A binder to this site on PtsN, the PTS IIA-like nitrogen-regulatory protein of Gammaproteobacteria, faced a mixed chemical problem. Leucines and isoleucines lay among arginines, acidic side chains and exposed loop backbone, and covering the oily groups risked cutting their polar neighbours off from water.

Target sequence: MNMKISDILSLSNIFSNIKCNSKKAAMELLAKNIANHDNGISQTDVIDCLVARERLGSTGIGNGIAIPHGRLKHCKKTIATFIQLHNSIDYESIDDIPVDLIFALIVPEESTDEHLEILAILARMLSEKKTVDSLRKATSSEEMFSILTN

Starting nanobody: EVQLLESGGGEVQPGGSLRLSCAASGFTIRKSIMSWYRQAPGKQREWVSTIFQNGETYYAESVKGRFTISRDNAKNTLYLQMSSLRAEDTAVYYCARNLLFLFPGEADDPNAVWGQGTLVTVKP

All structures and binding outcomes here came from computational prediction, not from measurement. Each chain is numbered sequentially, without an antibody scheme, and residues belong to the nanobody unless assigned to the target. Each variant was built on the parent sequence, the best design up to that point.

## Variant 1

Asn54Gly and Glu56Met altered CDR2, the second binding loop. Both original residues rested against target Leu56, and Asn54 hydrogen-bonded to the backbone of target Arg55 and Leu56.

Predicted binding was weaker. Met56 kept the packing, but Gly54 made neither bond, and neighbouring Gln53 lost its backbone bond too. Glycine's flexibility may have loosened the turn.

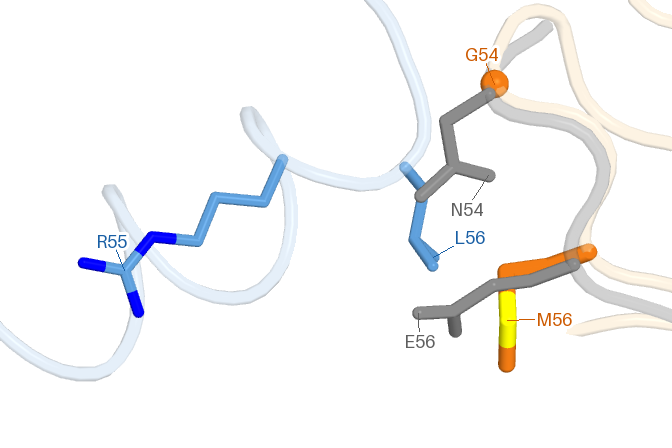
Asn54Gly and Glu56Met beside target Arg55 and Leu56, with old side chains gray, new ones orange and target residues blue. In every panel, a dashed line is a polar contact in that particular model; the description keeps to bonds found in a majority of the models.

## Variant 2

Asn54Phe replaced the same hydrogen-bonding asparagine, while Pro104Asp changed a CDR3 residue with no consistent contact.

The pair was inferior by the score. Phe54 lay against target Arg55, Leu56 and Gly57 but lost the bond to Arg55, and Asp104 formed a salt bridge with target Arg71. These gains perhaps failed to repay the loss of that bond or of proline's rigidity.

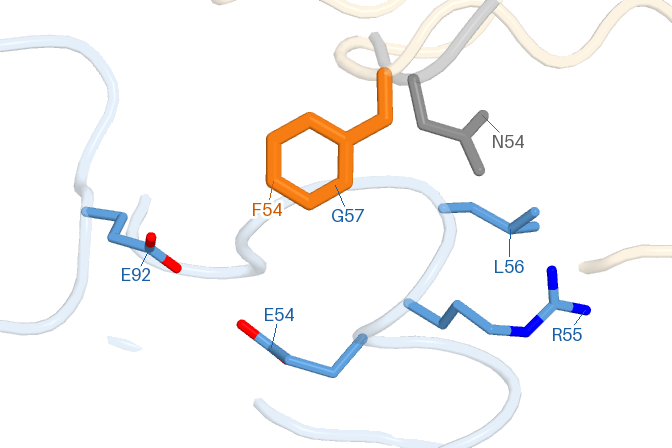
Asn54Phe with target Arg55, Leu56 and Gly57.

## Variant 3

In CDR1, Lys31Tyr replaced a lysine that formed a salt bridge with target Asp96.

This single mutation weakened predicted binding. Tyr31 only grazed target Ile94, and although Phe103 gained contacts with target Gly70 and Val107, the missing charge pair probably mattered more.

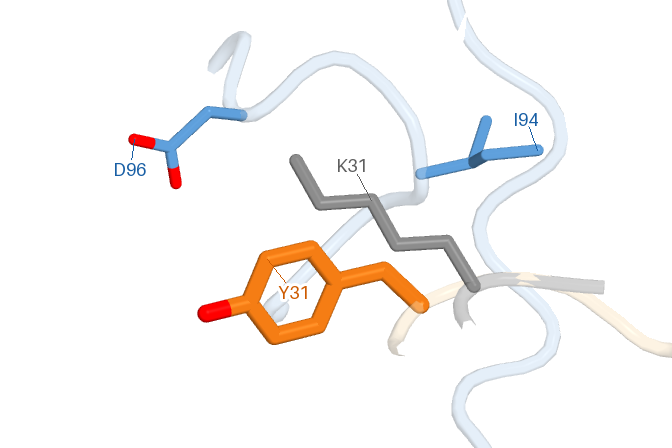
Lys31Tyr with target Ile94 and Asp96.

## Variant 4

Asn54Ser shortened the CDR2 asparagine, and Phe103Arg replaced a CDR3 ring lying against target Leu56 and Arg71.

Predicted binding was essentially unchanged, and neither mutation was kept. Ser54 retained the backbone bond to target Leu56 but not the bond to Arg55. Arg103 sat near the like charge of target Arg71. The contacts did not explain why this was tolerated.

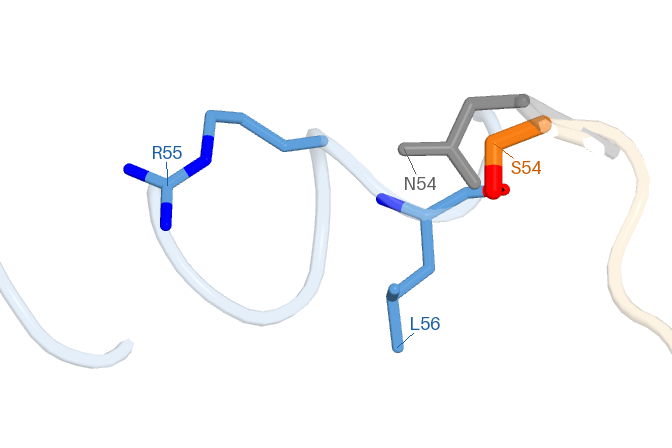
Asn54Ser with target Arg55 and Leu56.

## Variant 5

Glu56Ser in CDR2 and Leu99Thr in CDR3 shortened side chains that touched target Leu56 and Ile61, respectively.

By the score, the variant was about level with the parent sequence, which stayed in place. Both contacts became marginal, suggesting that neither contributed much in this pose.

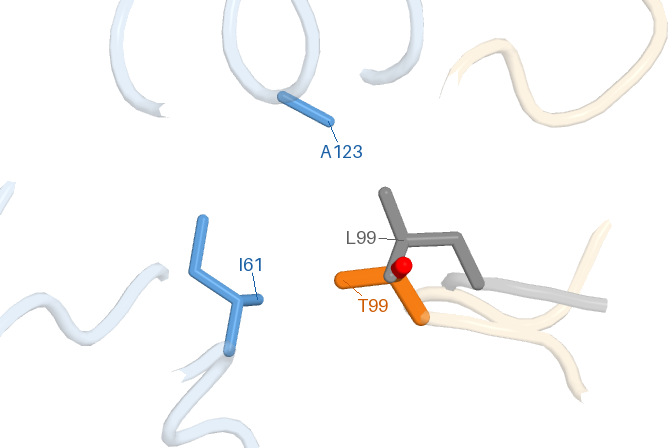
Leu99Thr with target Ile61 and Ala123.

## Variant 6

Asn54Asp put a charge in the hydrogen-bonded CDR2 turn, and Leu102Gln replaced a CDR3 leucine nestled against target His69 and Leu119.

Predicted binding was far weaker. Asp54 lost the hydrogen bonds, Gln102 touched target Arg71 instead of the leucine's partners, and Glu56 left target Leu56. Either a carboxylate near backbone carbonyls or an amide in a hydrophobic patch could have been costly.

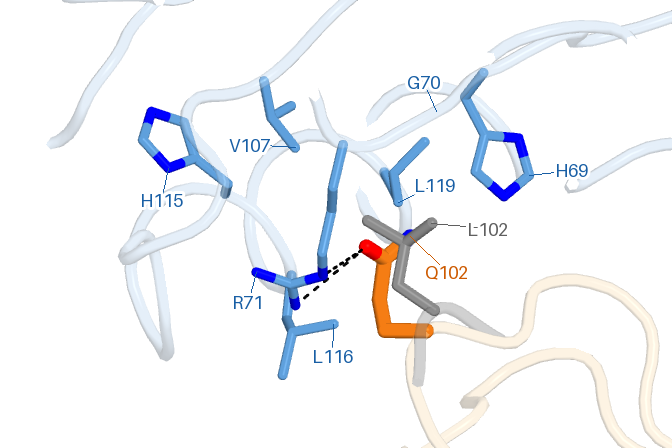
Leu102Gln with target His69, Arg71 and Leu119.

## Variant 7

Lys31Trp and Glu56Ile placed hydrophobic side chains where charged ones had met target Asp96 and Leu56.

The result was markedly inferior by the score. The complex could not be modelled reliably, so no new contacts could be read. Removal of the salt bridge was a plausible contributor, as with Lys31Tyr.

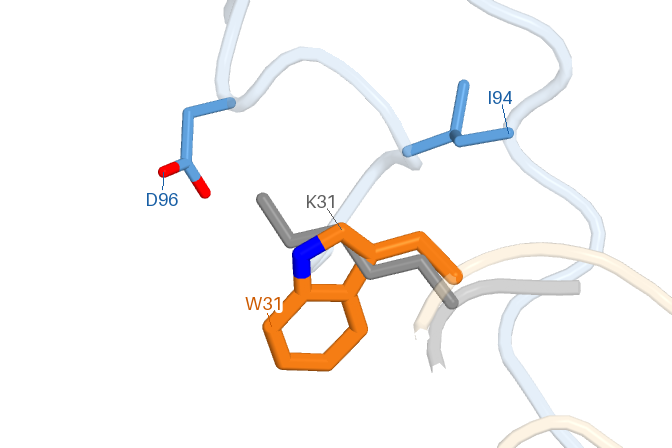
Lys31Trp with target Ile94 and Asp96.

## Variant 8

Gln53Ala trimmed a CDR2 residue that touched target Gly57 and shared a backbone bond with target Leu56. Phe103Arg again replaced the ring beside target Leu56 and Arg71.

Predicted binding was stronger, and both mutations entered the parent sequence. The nanobody shifted: Ala53 kept its backbone bond, and Arg103 formed a salt bridge with target Glu109 while remaining near Arg71. Phe27 and Thr28 engaged target Ile94, whereas Asn54 lost its earlier contacts. Since Phe103Arg had brought no gain alongside Asn54Ser, the smaller Ala53 may have allowed a pose that suited the arginine.

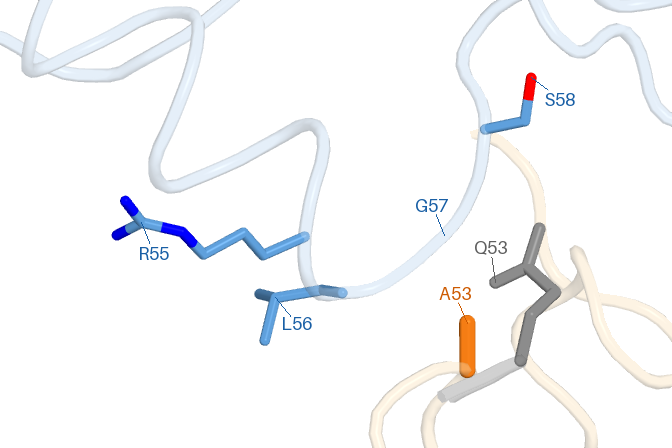
Gln53Ala with target Arg55, Leu56, Gly57 and Ser58.

## Variant 9

Leu99Tyr and Phe101Tyr changed CDR3. In the shifted pose, Leu99 touched target Ile61 and bonded through its backbone to target Arg53, while Phe101 lay among target His69, Gly70, Arg71, Val107 and Leu119.

The variant was inferior to its parent by the score. Tyr99 kept the leucine's contacts and added target Ala123. Tyr101 moved to target Leu56, making backbone bonds to target Arg53 and His69. Its hydroxyl may have suited the former, partly hydrophobic site poorly.

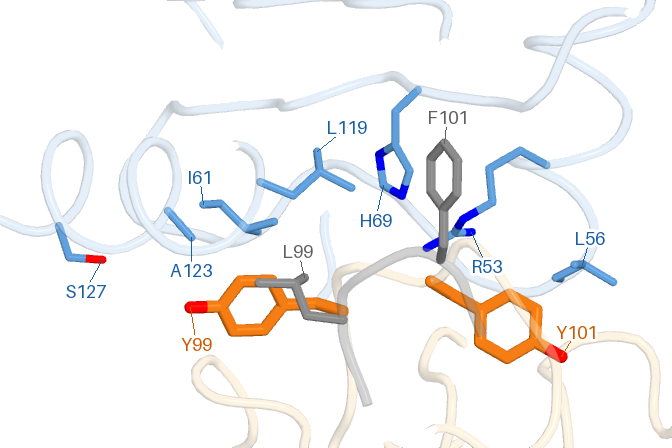
Leu99Tyr and Phe101Tyr with target Arg53, Leu56, Ile61, His69 and Ala123.

## Variant 10

Phe101His made the same well-surrounded ring smaller and more polar, and Arg103Leu replaced the partner of target Glu109.

Weaker predicted binding followed. His101 retained none of the ring's packing, making only a backbone bond to target Arg53, and Leu103 touched target Arg71. Leu102 gained contacts with target His69 and Arg71, apparently too little to offset the lost packing and salt bridge.

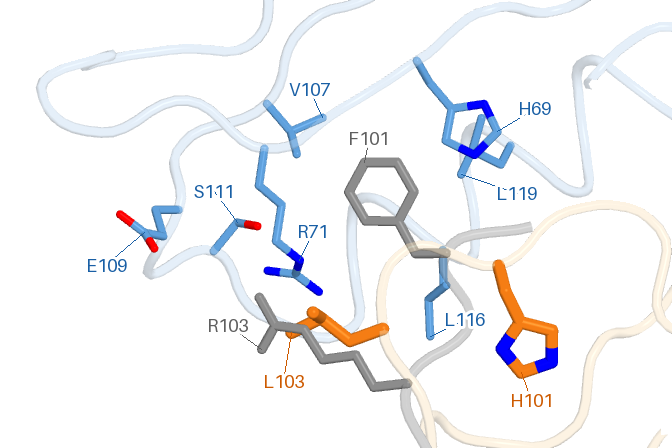
Phe101His and Arg103Leu with target His69, Arg71, Glu109 and Leu119.

## Variant 11

Lys31Arg exchanged one positive side chain for another. Besides pairing with target Asp96, the lysine now touched target Glu92 and Ile94 and bonded to the target backbone at Ser58 and Ser93.

Arginine proved superior by the score and was carried forward. It kept these interactions except the packing with target Ile94, which Thr28 took up while losing a hydrogen bond there. The broader guanidinium group may have fitted this acidic loop better, though the contacts changed little.

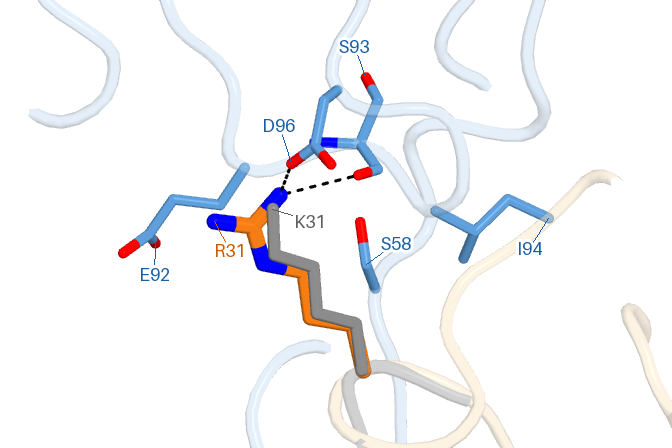
Lys31Arg with target Ser58, Glu92, Ser93, Ile94 and Asp96.

## Variant 12

Arg31Tyr replaced the new partner of target Asp96, and Phe52Leu changed a CDR2 ring resting on target Leu56.

Predicted binding became much weaker. Tyr31 lost the salt bridge and the bond to target Ser93. Leu52 still met target Leu56, but Asn54 lost a backbone bond that it made to target Arg55 in the parent. This again suggested a need for charge at position 31, although Phe52Leu may have shared the cost.

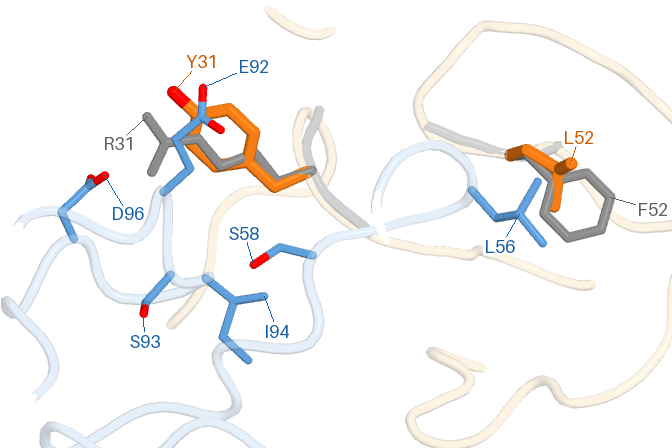
Arg31Tyr and Phe52Leu with target Leu56, Glu92, Ser93 and Asp96.

## Variant 13

Ser32Asn enlarged a CDR1 residue that only brushed target Leu56 and Ile94.

By the score, it was inferior. Asn32 stayed at the fringe of target Ile94, Thr28 lost its hold on that residue, and Arg31 lost its backbone bond to target Ser58. The extra bulk may have disturbed CDR1 with too little in return, despite a new contact between Phe101 and target Leu56.

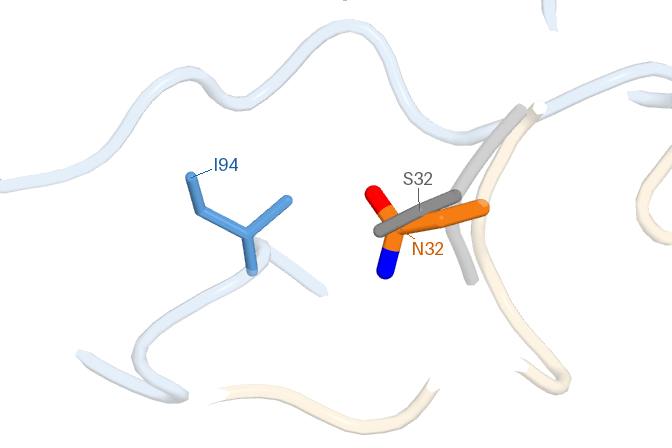
Ser32Asn with target Ile94.

## Variant 14

Tyr58Glu added a charge at a CDR2 position that no longer made a consistent target contact.

Predicted binding stayed about the same, and the mutation was not retained. Glu58 also found no partner, which probably explained the tolerance. New contacts elsewhere, including a bond from Arg103 to target Ser111, brought no clear benefit.

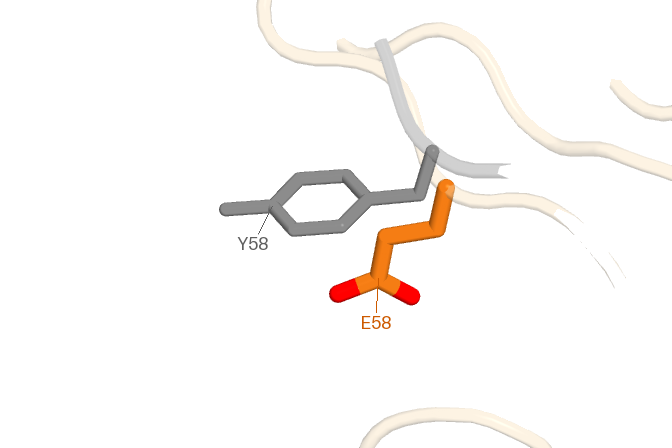
Tyr58Glu, with no target residue near enough to draw.

## Variant 15

Phe27Arg replaced a CDR1 ring lying on target Ile94, and Asn54Ser changed the residue whose backbone bonded to target Arg55.

Together they gave weaker predicted binding. Arg27 lay against target Asp95, Ser54 lost the bond, and Thr28 and Arg97 both disengaged from target Ile94. Uncovering that isoleucine was a plausible cost, but the mutations were not tested separately.

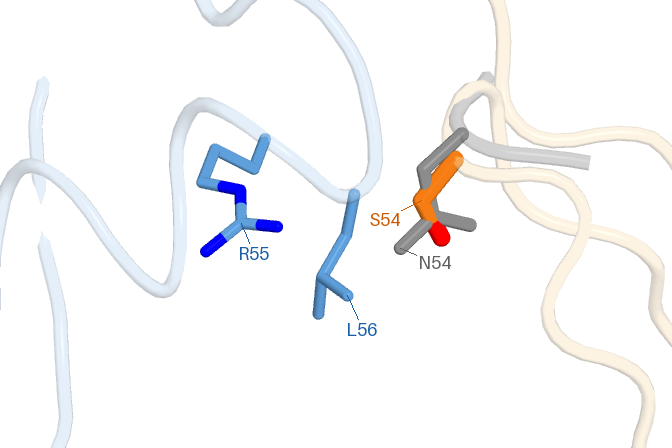
Asn54Ser with target Arg55 and Leu56.

## Variant 16

Asn98Ile and Asp108Asn changed two CDR3 residues, neither in steady contact with the target.

Predicted binding was stronger, and both were kept. Ile98 still had no regular partner, while Asn108 met target Leu116. Leu99 reached target Ile94, Leu100 reached target Ile61, and Arg31 bonded to the backbone of target Glu92. The CDR1 contacts lost with Ser32Asn vanished here too, so they seemed replaceable. Ile98 may have reshaped the loop, or neutralizing position 108 may have eased its approach to a leucine.

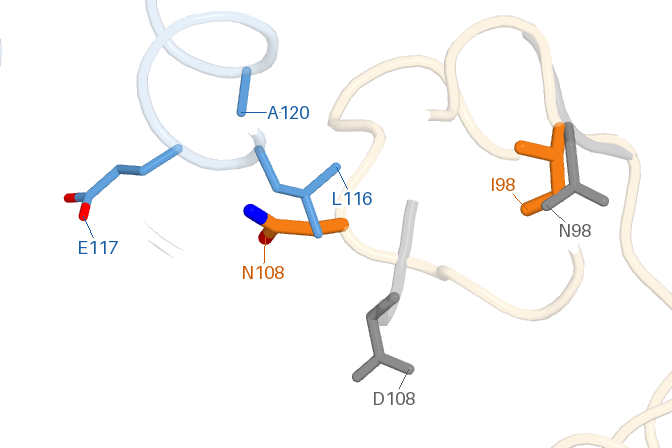
Asn98Ile and Asp108Asn with target Leu116, Glu117 and Ala120, the old binder laid onto the new pose.

## What the predictions favored

Variant 16 was the best design overall, carrying Lys31Arg, Gln53Ala, Asn98Ile, Phe103Arg and Asp108Asn. Its interface was modelled with confidence, and its predicted binding was far stronger than that of the starting nanobody.

Final sequence: EVQLLESGGGEVQPGGSLRLSCAASGFTIRRSIMSWYRQAPGKQREWVSTIFANGETYYAESVKGRFTISRDNAKNTLYLQMSSLRAEDTAVYYCARILLFLRPGEANDPNAVWGQGTLVTVKP

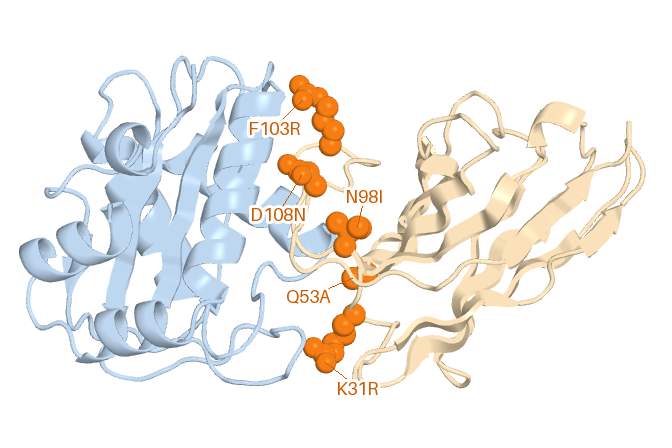
The whole final complex, with the target pale blue, the binder pale orange and side chains that differ from the start as orange spheres.

The clearest preference was for a positive side chain at position 31, facing target Asp96, with arginine ahead of lysine. The predictions also favored a hydrophobic CDR3 stretch: Leu99 and Leu100 covered target Ile61, Phe101 ended up against target Arg53 and Leu56, and Leu102 lay among target Val107, Leu116 and Leu119. Ile33 and Phe52 also covered target Leu56, whose backbone bonded to Ala53.

A small residue at 53 and arginine at 103 were favored as a pair, the latter finally hydrogen-bonding to target Glu109 and Ser111. Hydrophobic Ile98 and neutral Asn108 were likewise supported only together. The predictions argued against an aromatic residue at 31 or enlarging Ser32 to asparagine and, less certainly because the mutations came in pairs, against more polar replacements for Phe27, Phe101 and Leu102.